Biochemist: The target is ferrous iron transport protein A from Vampirovibrio: MQLLQADVGKTLFIRTIADPQAATAAIRLGISSGETVVLAAKVPGGPLVLQRGNVEIALGRDICKHIEVDAE

The starting design is a 92-residue minibinder: QLRKDLPRYSPDMGIRLDSKGPNPYSDLRVARPFKNVTEDDIVKALGVDPSKVEVEELPSDDPDKKRFLIRVRDISSDEARRVIDRLIDLAQ

Computed backbone of the complex, before any changes:
């Protein structure tokens, strides 16, 4: 499923990041295929917030639209 | 907390905060495109010790919009908020 369609509070497995520029940015921020994160928040009119341990990652929706996940 | 302290954002921007360490943030990273902005412009705009700042150019398909990864180490919550705000403002 798309990351944008996931529910807040769910643990997500990152399957693919389809766009090369989005994938490069995501990797530098600590997100890549095969990793697990929690969807901590969807900011209305704003980014999605992912969390993994001590790391919080806010992604703008133009980045998120390229990300596919599996929900747990 | 990113979700409580991010009232405005750019849809093509990504922000990472790592809270592991003695200060509230051991590492802040921001990835975004900029129009007509150089690495030197970014470093000067942040208002923090330049020795804490690293800037890396990321691949971009648009020659008029360079993409940068900005890393700032060992900053307070107030410094992080200011850096994020300045990077948003610089892109406008």
């Amino acid at each position: 499923m798309q990351l944008l369609q996931a529910d807040v509070g769910k643990t997500l497995f990152i399957r693919t990041i389809a766009d090369p520029q989005a994938a490069t940015a995501a990797i530098r921020l600590g997100i890549s295929s095969g990793e697990t994160v929690v969807l901590a928040a969807k900011v209305p009119g704003g980014p999605l917030v992912l969390q993994r341990g001590n790391v919080e990652i806010a992604l703008g929706r133009d980045i998120c639209k390229h990300i596919e996940v599996d929900a747990e | 907390q990113l979700r409580k302290d991010l009232p405005r954002y750019s849809p093509d921007m990504g922000i990472r905060l790592d809270s592991k360490g003695p200060n509230p943030y051991s590492d802040l990273r921001v990835a975004r495109p900029f129009k007509n902005v150089t690495e030197d412009d970014i470093v000067k705009a942040l208002g923090v010790d330049p020795s804490k700042v690293e800037v890396e150019e990321l691949p971009s398909d648009d020659p008029d919009k360079k993409r940068f990864l900005i890393r700032v180490r060992d900053i307070s919550s107030d410094e992080a908020r200011r850096v994020i705000d300045r990077l948003i403002d610089l892109a406008q």

How does it sit?

Structural biologist: The structures and binding effects here are all computed, not measured. The binder's first strand pairs with a target strand, with backbone hydrogen bonds running from target N54 to D62. The binder's opening loop lies over target P47, E56 and A58, while its other strands face the helix bearing target A25, R28 and L29.

Biochemist: Q1T, Y9N, G14Q and S19D together: good idea or bad idea for binding?

Structural biologist: Bad idea; predicted binding drops sharply, and no reliable pose emerges. Binder Q1 only grazed the target, but loop residue Y9 rested on target P47. In the first strand, G14 lay near target L59 and I63, and S19 hydrogen-bonded to target N54. Losing the ring or crowding the strand could matter, but this mutant can't separate them.

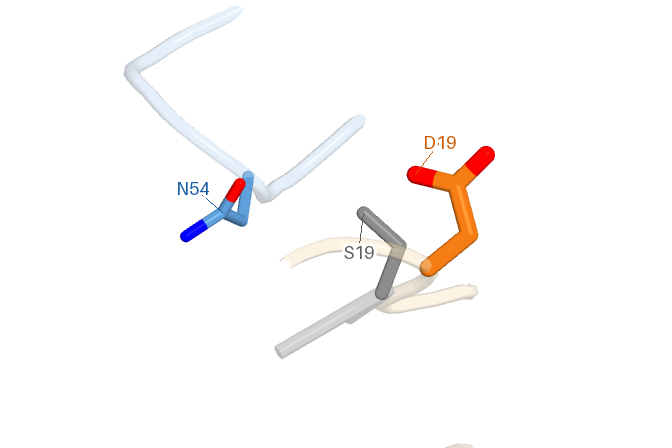
S19D near target N54, overlaid on the earlier pose, with the old side chain gray, the new one orange and target residues blue. The close-ups each come from a single predicted structure, whose polar contacts are dashed; some don't hold up in repeat predictions, and the text doesn't count them.

Biochemist: Is L2E, R3S, R29S and L69I likely to strengthen binding?

Structural biologist: No, it probably weakens it greatly; the model can't place the binder with confidence. In the opening loop, R3 made little contact, while L2 lay against target E56, which a glutamate might repel. On the strands, binder R29 hydrogen-bonded to target R28's backbone and L69 leaned on that arginine. No single substitution can be blamed.

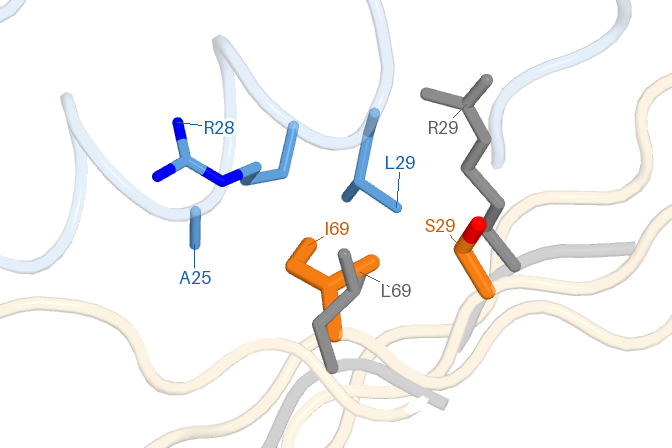
L69I and R29S overlaid on the earlier pose, beside target A25, R28 and L29.

Biochemist: Does combining L2F, R3G, L6M and R29K hurt binding?

Structural biologist: Yes, badly, in the prediction, with no dependable pose. Binder L2 and L6 sat on target A58 and P47. Their replacements stay hydrophobic but change shape, glycine may loosen the loop, and lysine may not reproduce binder R29's hydrogen bond. Any of these could contribute.

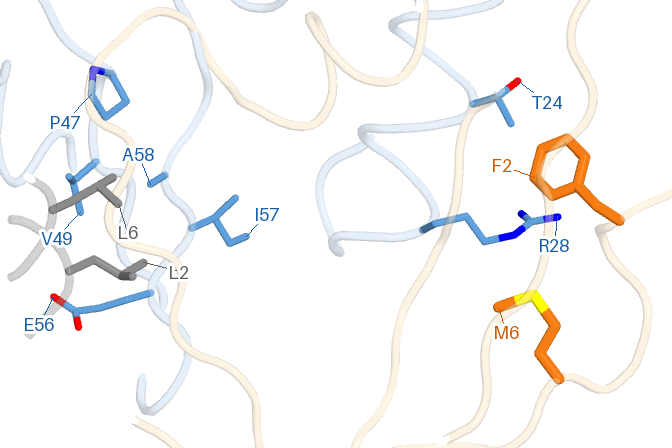
L6M and L2F overlaid on the earlier pose, with target residues including P47, E56 and A58.

Biochemist: Could A31V give the binder a tighter hold?

Structural biologist: Yes, a tighter hold is predicted. On the binder's second strand, alanine reached only target L29; valine reaches A25 too. Its two extra methyl groups probably fill a hydrophobic gap against the helix. Binder L58 also gains contact with target R28, and binder R67 hydrogen-bonds to target Q21's backbone, though binder D61 loses a bond to Q21. This becomes the running best.

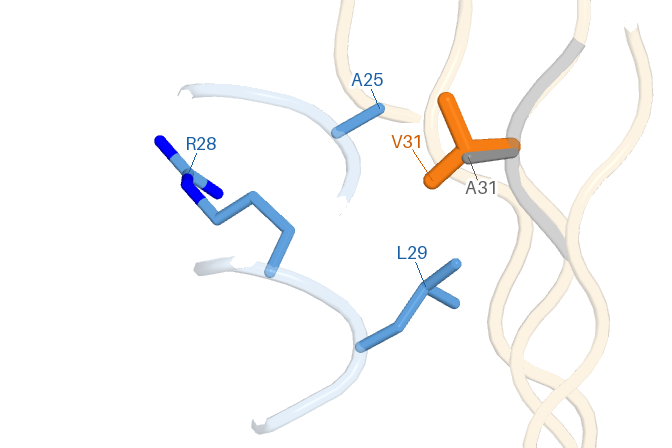
A31V beside target A25, R28 and L29.

Biochemist: Is the mutant with I15V, R16Q, S19R and R29S a poorer binder than the running best?

Structural biologist: No, it is predicted to be a better one, and all four substitutions carry forward. In the binder's first strand, V15 and R19 keep the backbone bonds to target A58 and N54. Q16, like the arginine before it, bonds to target L29's backbone and lies against L29, V55 and I57. Binder position 29 was by now only brushing the helix, and binder L58 loses its contact with target R28. Removing two arginines near R28 might ease repulsion, but the contacts don't explain the gain or single out a substitution.

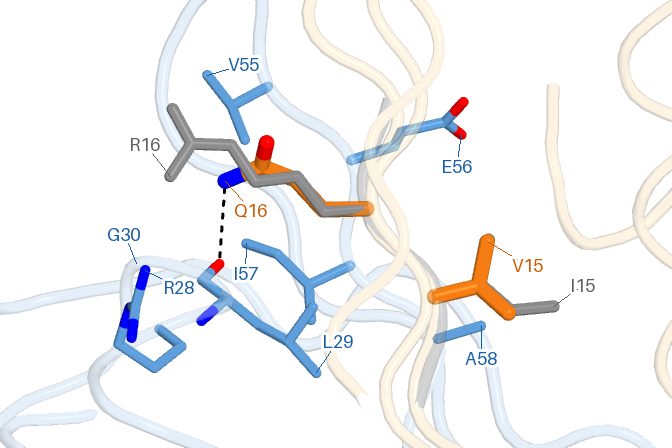
R16Q and I15V with target residues including L29, V55, I57 and A58.

Biochemist: What would you expect from L69H?

Structural biologist: Expect roughly unchanged binding. On the binder's fourth strand, histidine rests against target R28 as leucine did, and binder L58 regains contact there. The spot apparently tolerates a more polar ring. The running best keeps leucine.

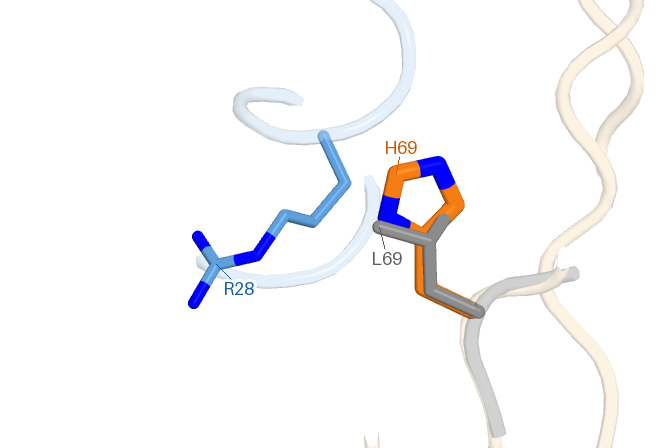
L69H beside target R28.

Biochemist: R3Y, Y9N, R19Q and E56D: good idea or bad?

Structural biologist: Bad idea; modelled binding falls steeply, leaving no trustworthy pose. Binder R3 touched target A41, and R19 paired with target N54. Binder Y9 covered target G45, G46, P47 and G60 and bonded to R61's backbone; asparagine offers far less surface. On the third strand, binder E56 formed a salt bridge with target R28, which the shorter aspartate may struggle to reach. Both losses are plausible, but neither is isolated.

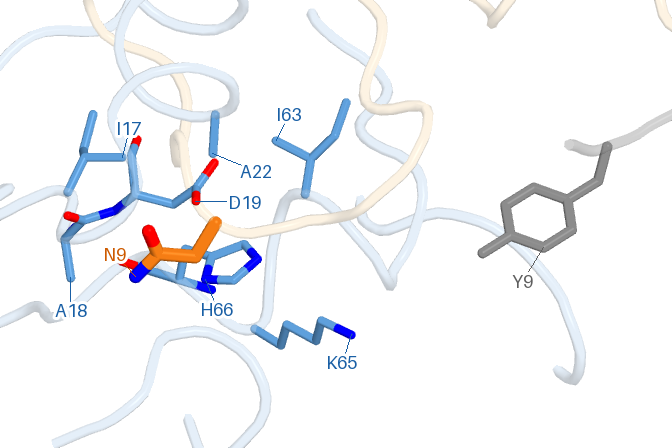
Y9N overlaid on the earlier pose, with target residues including I63, K65 and H66.

Biochemist: Is D61K likely to strengthen binding?

Structural biologist: No, it is probably neutral. This binder loop position keeps its backbone hydrogen bond and packing with target Q21, and lysine adds a salt bridge to target D19. Meanwhile the binder's opening loop trades contacts, L6 gaining target V43 and P47 while Y9 loses G46 and G60. An exposed salt bridge may be worth little against competing water. The running best stands.

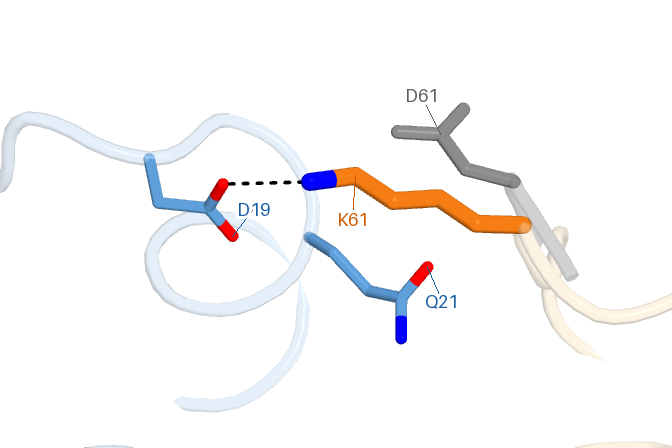
D61K beside target D19 and Q21.

Biochemist: Does L2H with D18L, E56Q and D61S hurt binding?

Structural biologist: Yes, predicted binding suffers heavily, and the pose shifts. Binder L2 had packed against target E56, I57 and A58, but histidine finds no lasting contact. Binder Q56 loses the salt bridge to target R28, S61 leaves target Q21, and L18 only skims target V55, where aspartate had packed. Several anchors go at once, so their shares are unclear.

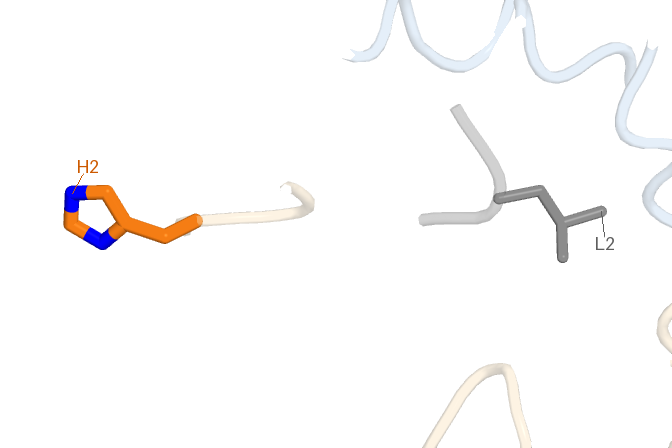
L2H with the old binder overlaid on the new pose, where no target residue is near enough to draw.

Biochemist: Could D18E give a tighter hold?

Structural biologist: No, a far looser hold is predicted, without a credible pose. Binder D18, in the first strand, sat against target V55. Glutamate keeps the charge and adds just one methylene, so length or geometry seems to matter, although that lone contact doesn't explain so large a loss.

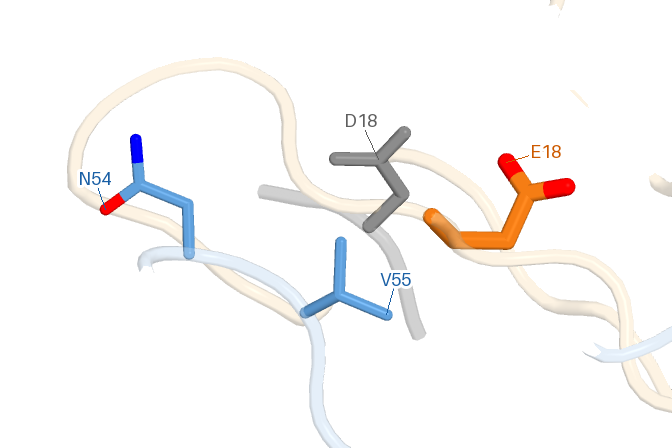
D18E overlaid on the earlier pose, beside target N54 and V55.

Biochemist: Is the G14R mutant a poorer binder than the running best?

Structural biologist: Yes, far poorer by prediction, and no convincing complex forms. Binder G14 lies within the paired strand, just brushing target L29, A58, L59 and I63. Arginine would probably force bulk and charge into a tight hydrophobic space. The earlier mutant containing G14Q fits that reading.

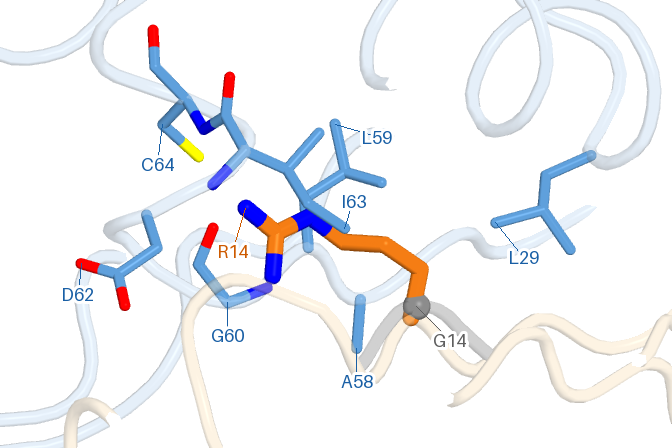
G14R overlaid on the earlier pose, among target residues including L29, A58, L59 and I63.

Biochemist: What would you expect from R19K, V31L, D61S and R71E?

Structural biologist: Expect much weaker binding; the model settles on no firm pose. Binder R19 and D61 hydrogen-bonded to target N54 and Q21 through their backbones, which the replacements could in principle still do. R71E, on the fourth strand, would remove a like charge near target R28, which sounds helpful. Leucine may overfill binder V31's place against target A25 and L29, but that is only one candidate.

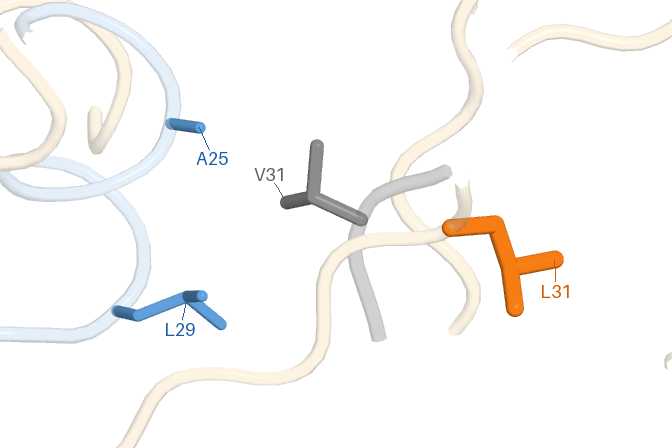
V31L overlaid on the earlier pose, beside target A25 and L29.

Biochemist: L2R, L17V, P59A and R67K: good idea or bad?

Structural biologist: Bad idea; computed binding drops. Arginine at binder position 2 holds none of leucine's contacts with the target strand. Binder K67 loses arginine's hydrogen bond to target Q21, and binder D61's bond there goes too, as does R3's contact with target A41. Binder V17 still pairs with target E56, and position 59 remains marginal. The losses point to positions 2 and 67, without separating them.

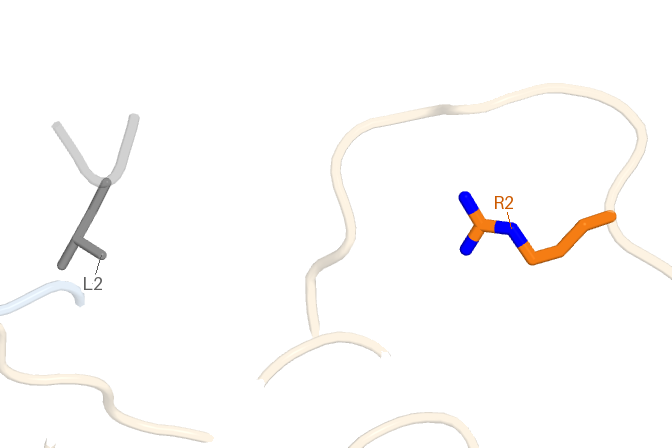
L2R with the old binder overlaid on the new pose, and no target residue within drawing distance.

Biochemist: Is V31K likely to strengthen binding?

Structural biologist: No, it probably weakens it severely, and no pose is reliable. Binder V31 nestled against target A25 and L29. Lysine brings a long, charged chain to that nonpolar patch, close to target R28. With valine also outdoing alanine, the site seems to favor a compact, branched hydrophobe.

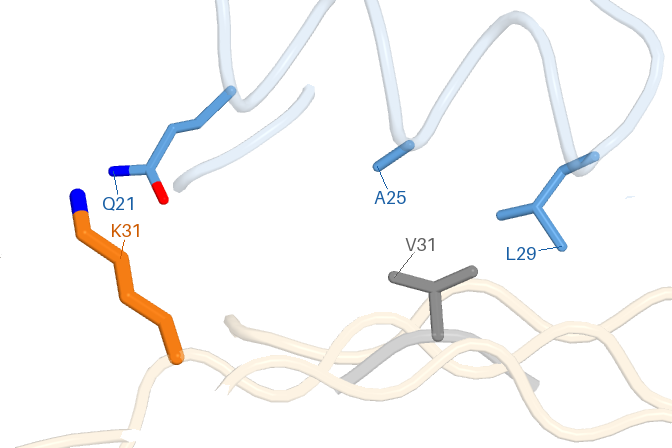
V31K overlaid on the earlier pose, near target Q21, A25 and L29.

Biochemist: Does Q1L with P11L, E56K and L69M hurt binding?

Structural biologist: Yes, the predicted loss is large, and the binder's placement becomes uncertain. Binder Q1 touched target E56, and L69 touched target R28. Binder P11 made backbone bonds with target R61 and D62, and its rigid ring may help shape that loop. E56K turns the binder's salt-bridge partner for target R28 into a like charge, a reasonable suspect, though never changed alone.

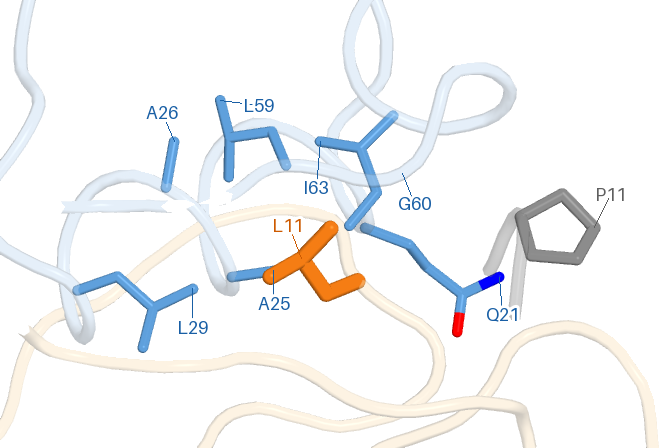
P11L overlaid on the earlier pose, with target residues including L59, G60 and I63.

Biochemist: Could S29E give a tighter hold?

Structural biologist: No, the predicted hold is looser. Serine on the binder's second strand only grazed target L29. Glutamate grazes target R28 as well but forms no salt bridge. It may be crowding the neighboring binder E56 with like charge, though the contacts don't settle this. Serine stays.

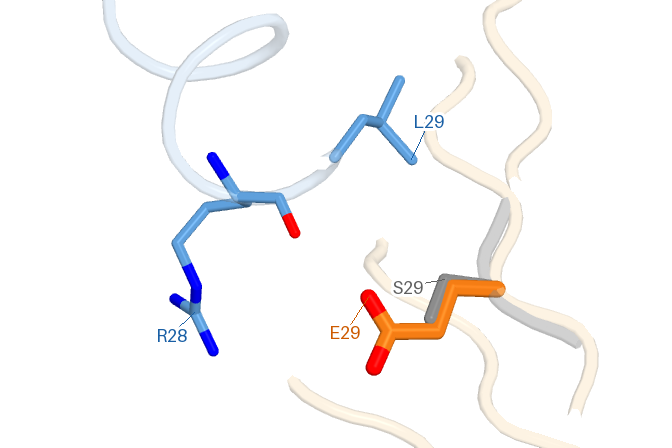
S29E beside target R28 and L29.

Biochemist: Which design comes out best, and what does this target want?

Structural biologist: The best carries A31V plus I15V, R16Q, S19R and R29S. It is predicted to bind far better than the start, with a confidently modelled interface: QLRKDLPRYSPDMGVQLDRKGPNPYSDLSVVRPFKNVTEDDIVKALGVDPSKVEVEELPSDDPDKKRFLIRVRDISSDEARRVIDRLIDLAQ

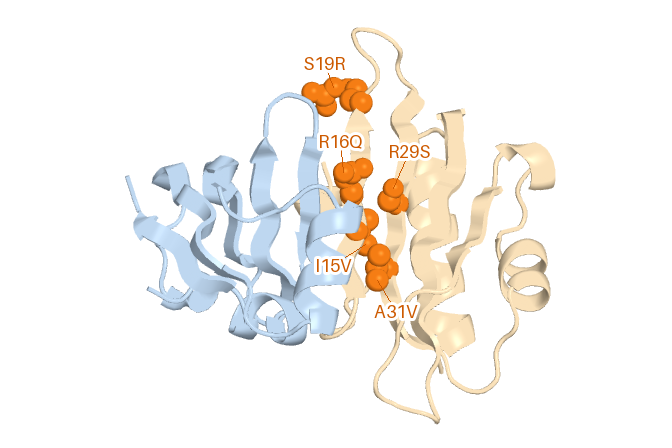
The final complex, target pale blue and binder pale orange, with side chains that differ from the start as orange spheres.

Structural biologist: The predictions favor a binder strand paired along target N54 to D62, with glycine at binder position 14 and aspartate at 18. Against the target helix, they favor valine at binder position 31 and serine over glutamate at 29. These preferences rest on single substitutions.

Less certainly, they favor keeping binder L2 on the target strand, Y9's ring over target P47, P11 by target D62, Q16 against target L29, V55 and I57, an acidic E56 facing target R28, and R67 at target Q21. Binder position 61 tolerates lysine and 69 histidine, without predicted gain. Avoid bulky, charged side chains at 14 and 31, lengthening D18, and assuming that a nearby opposite charge will improve binding.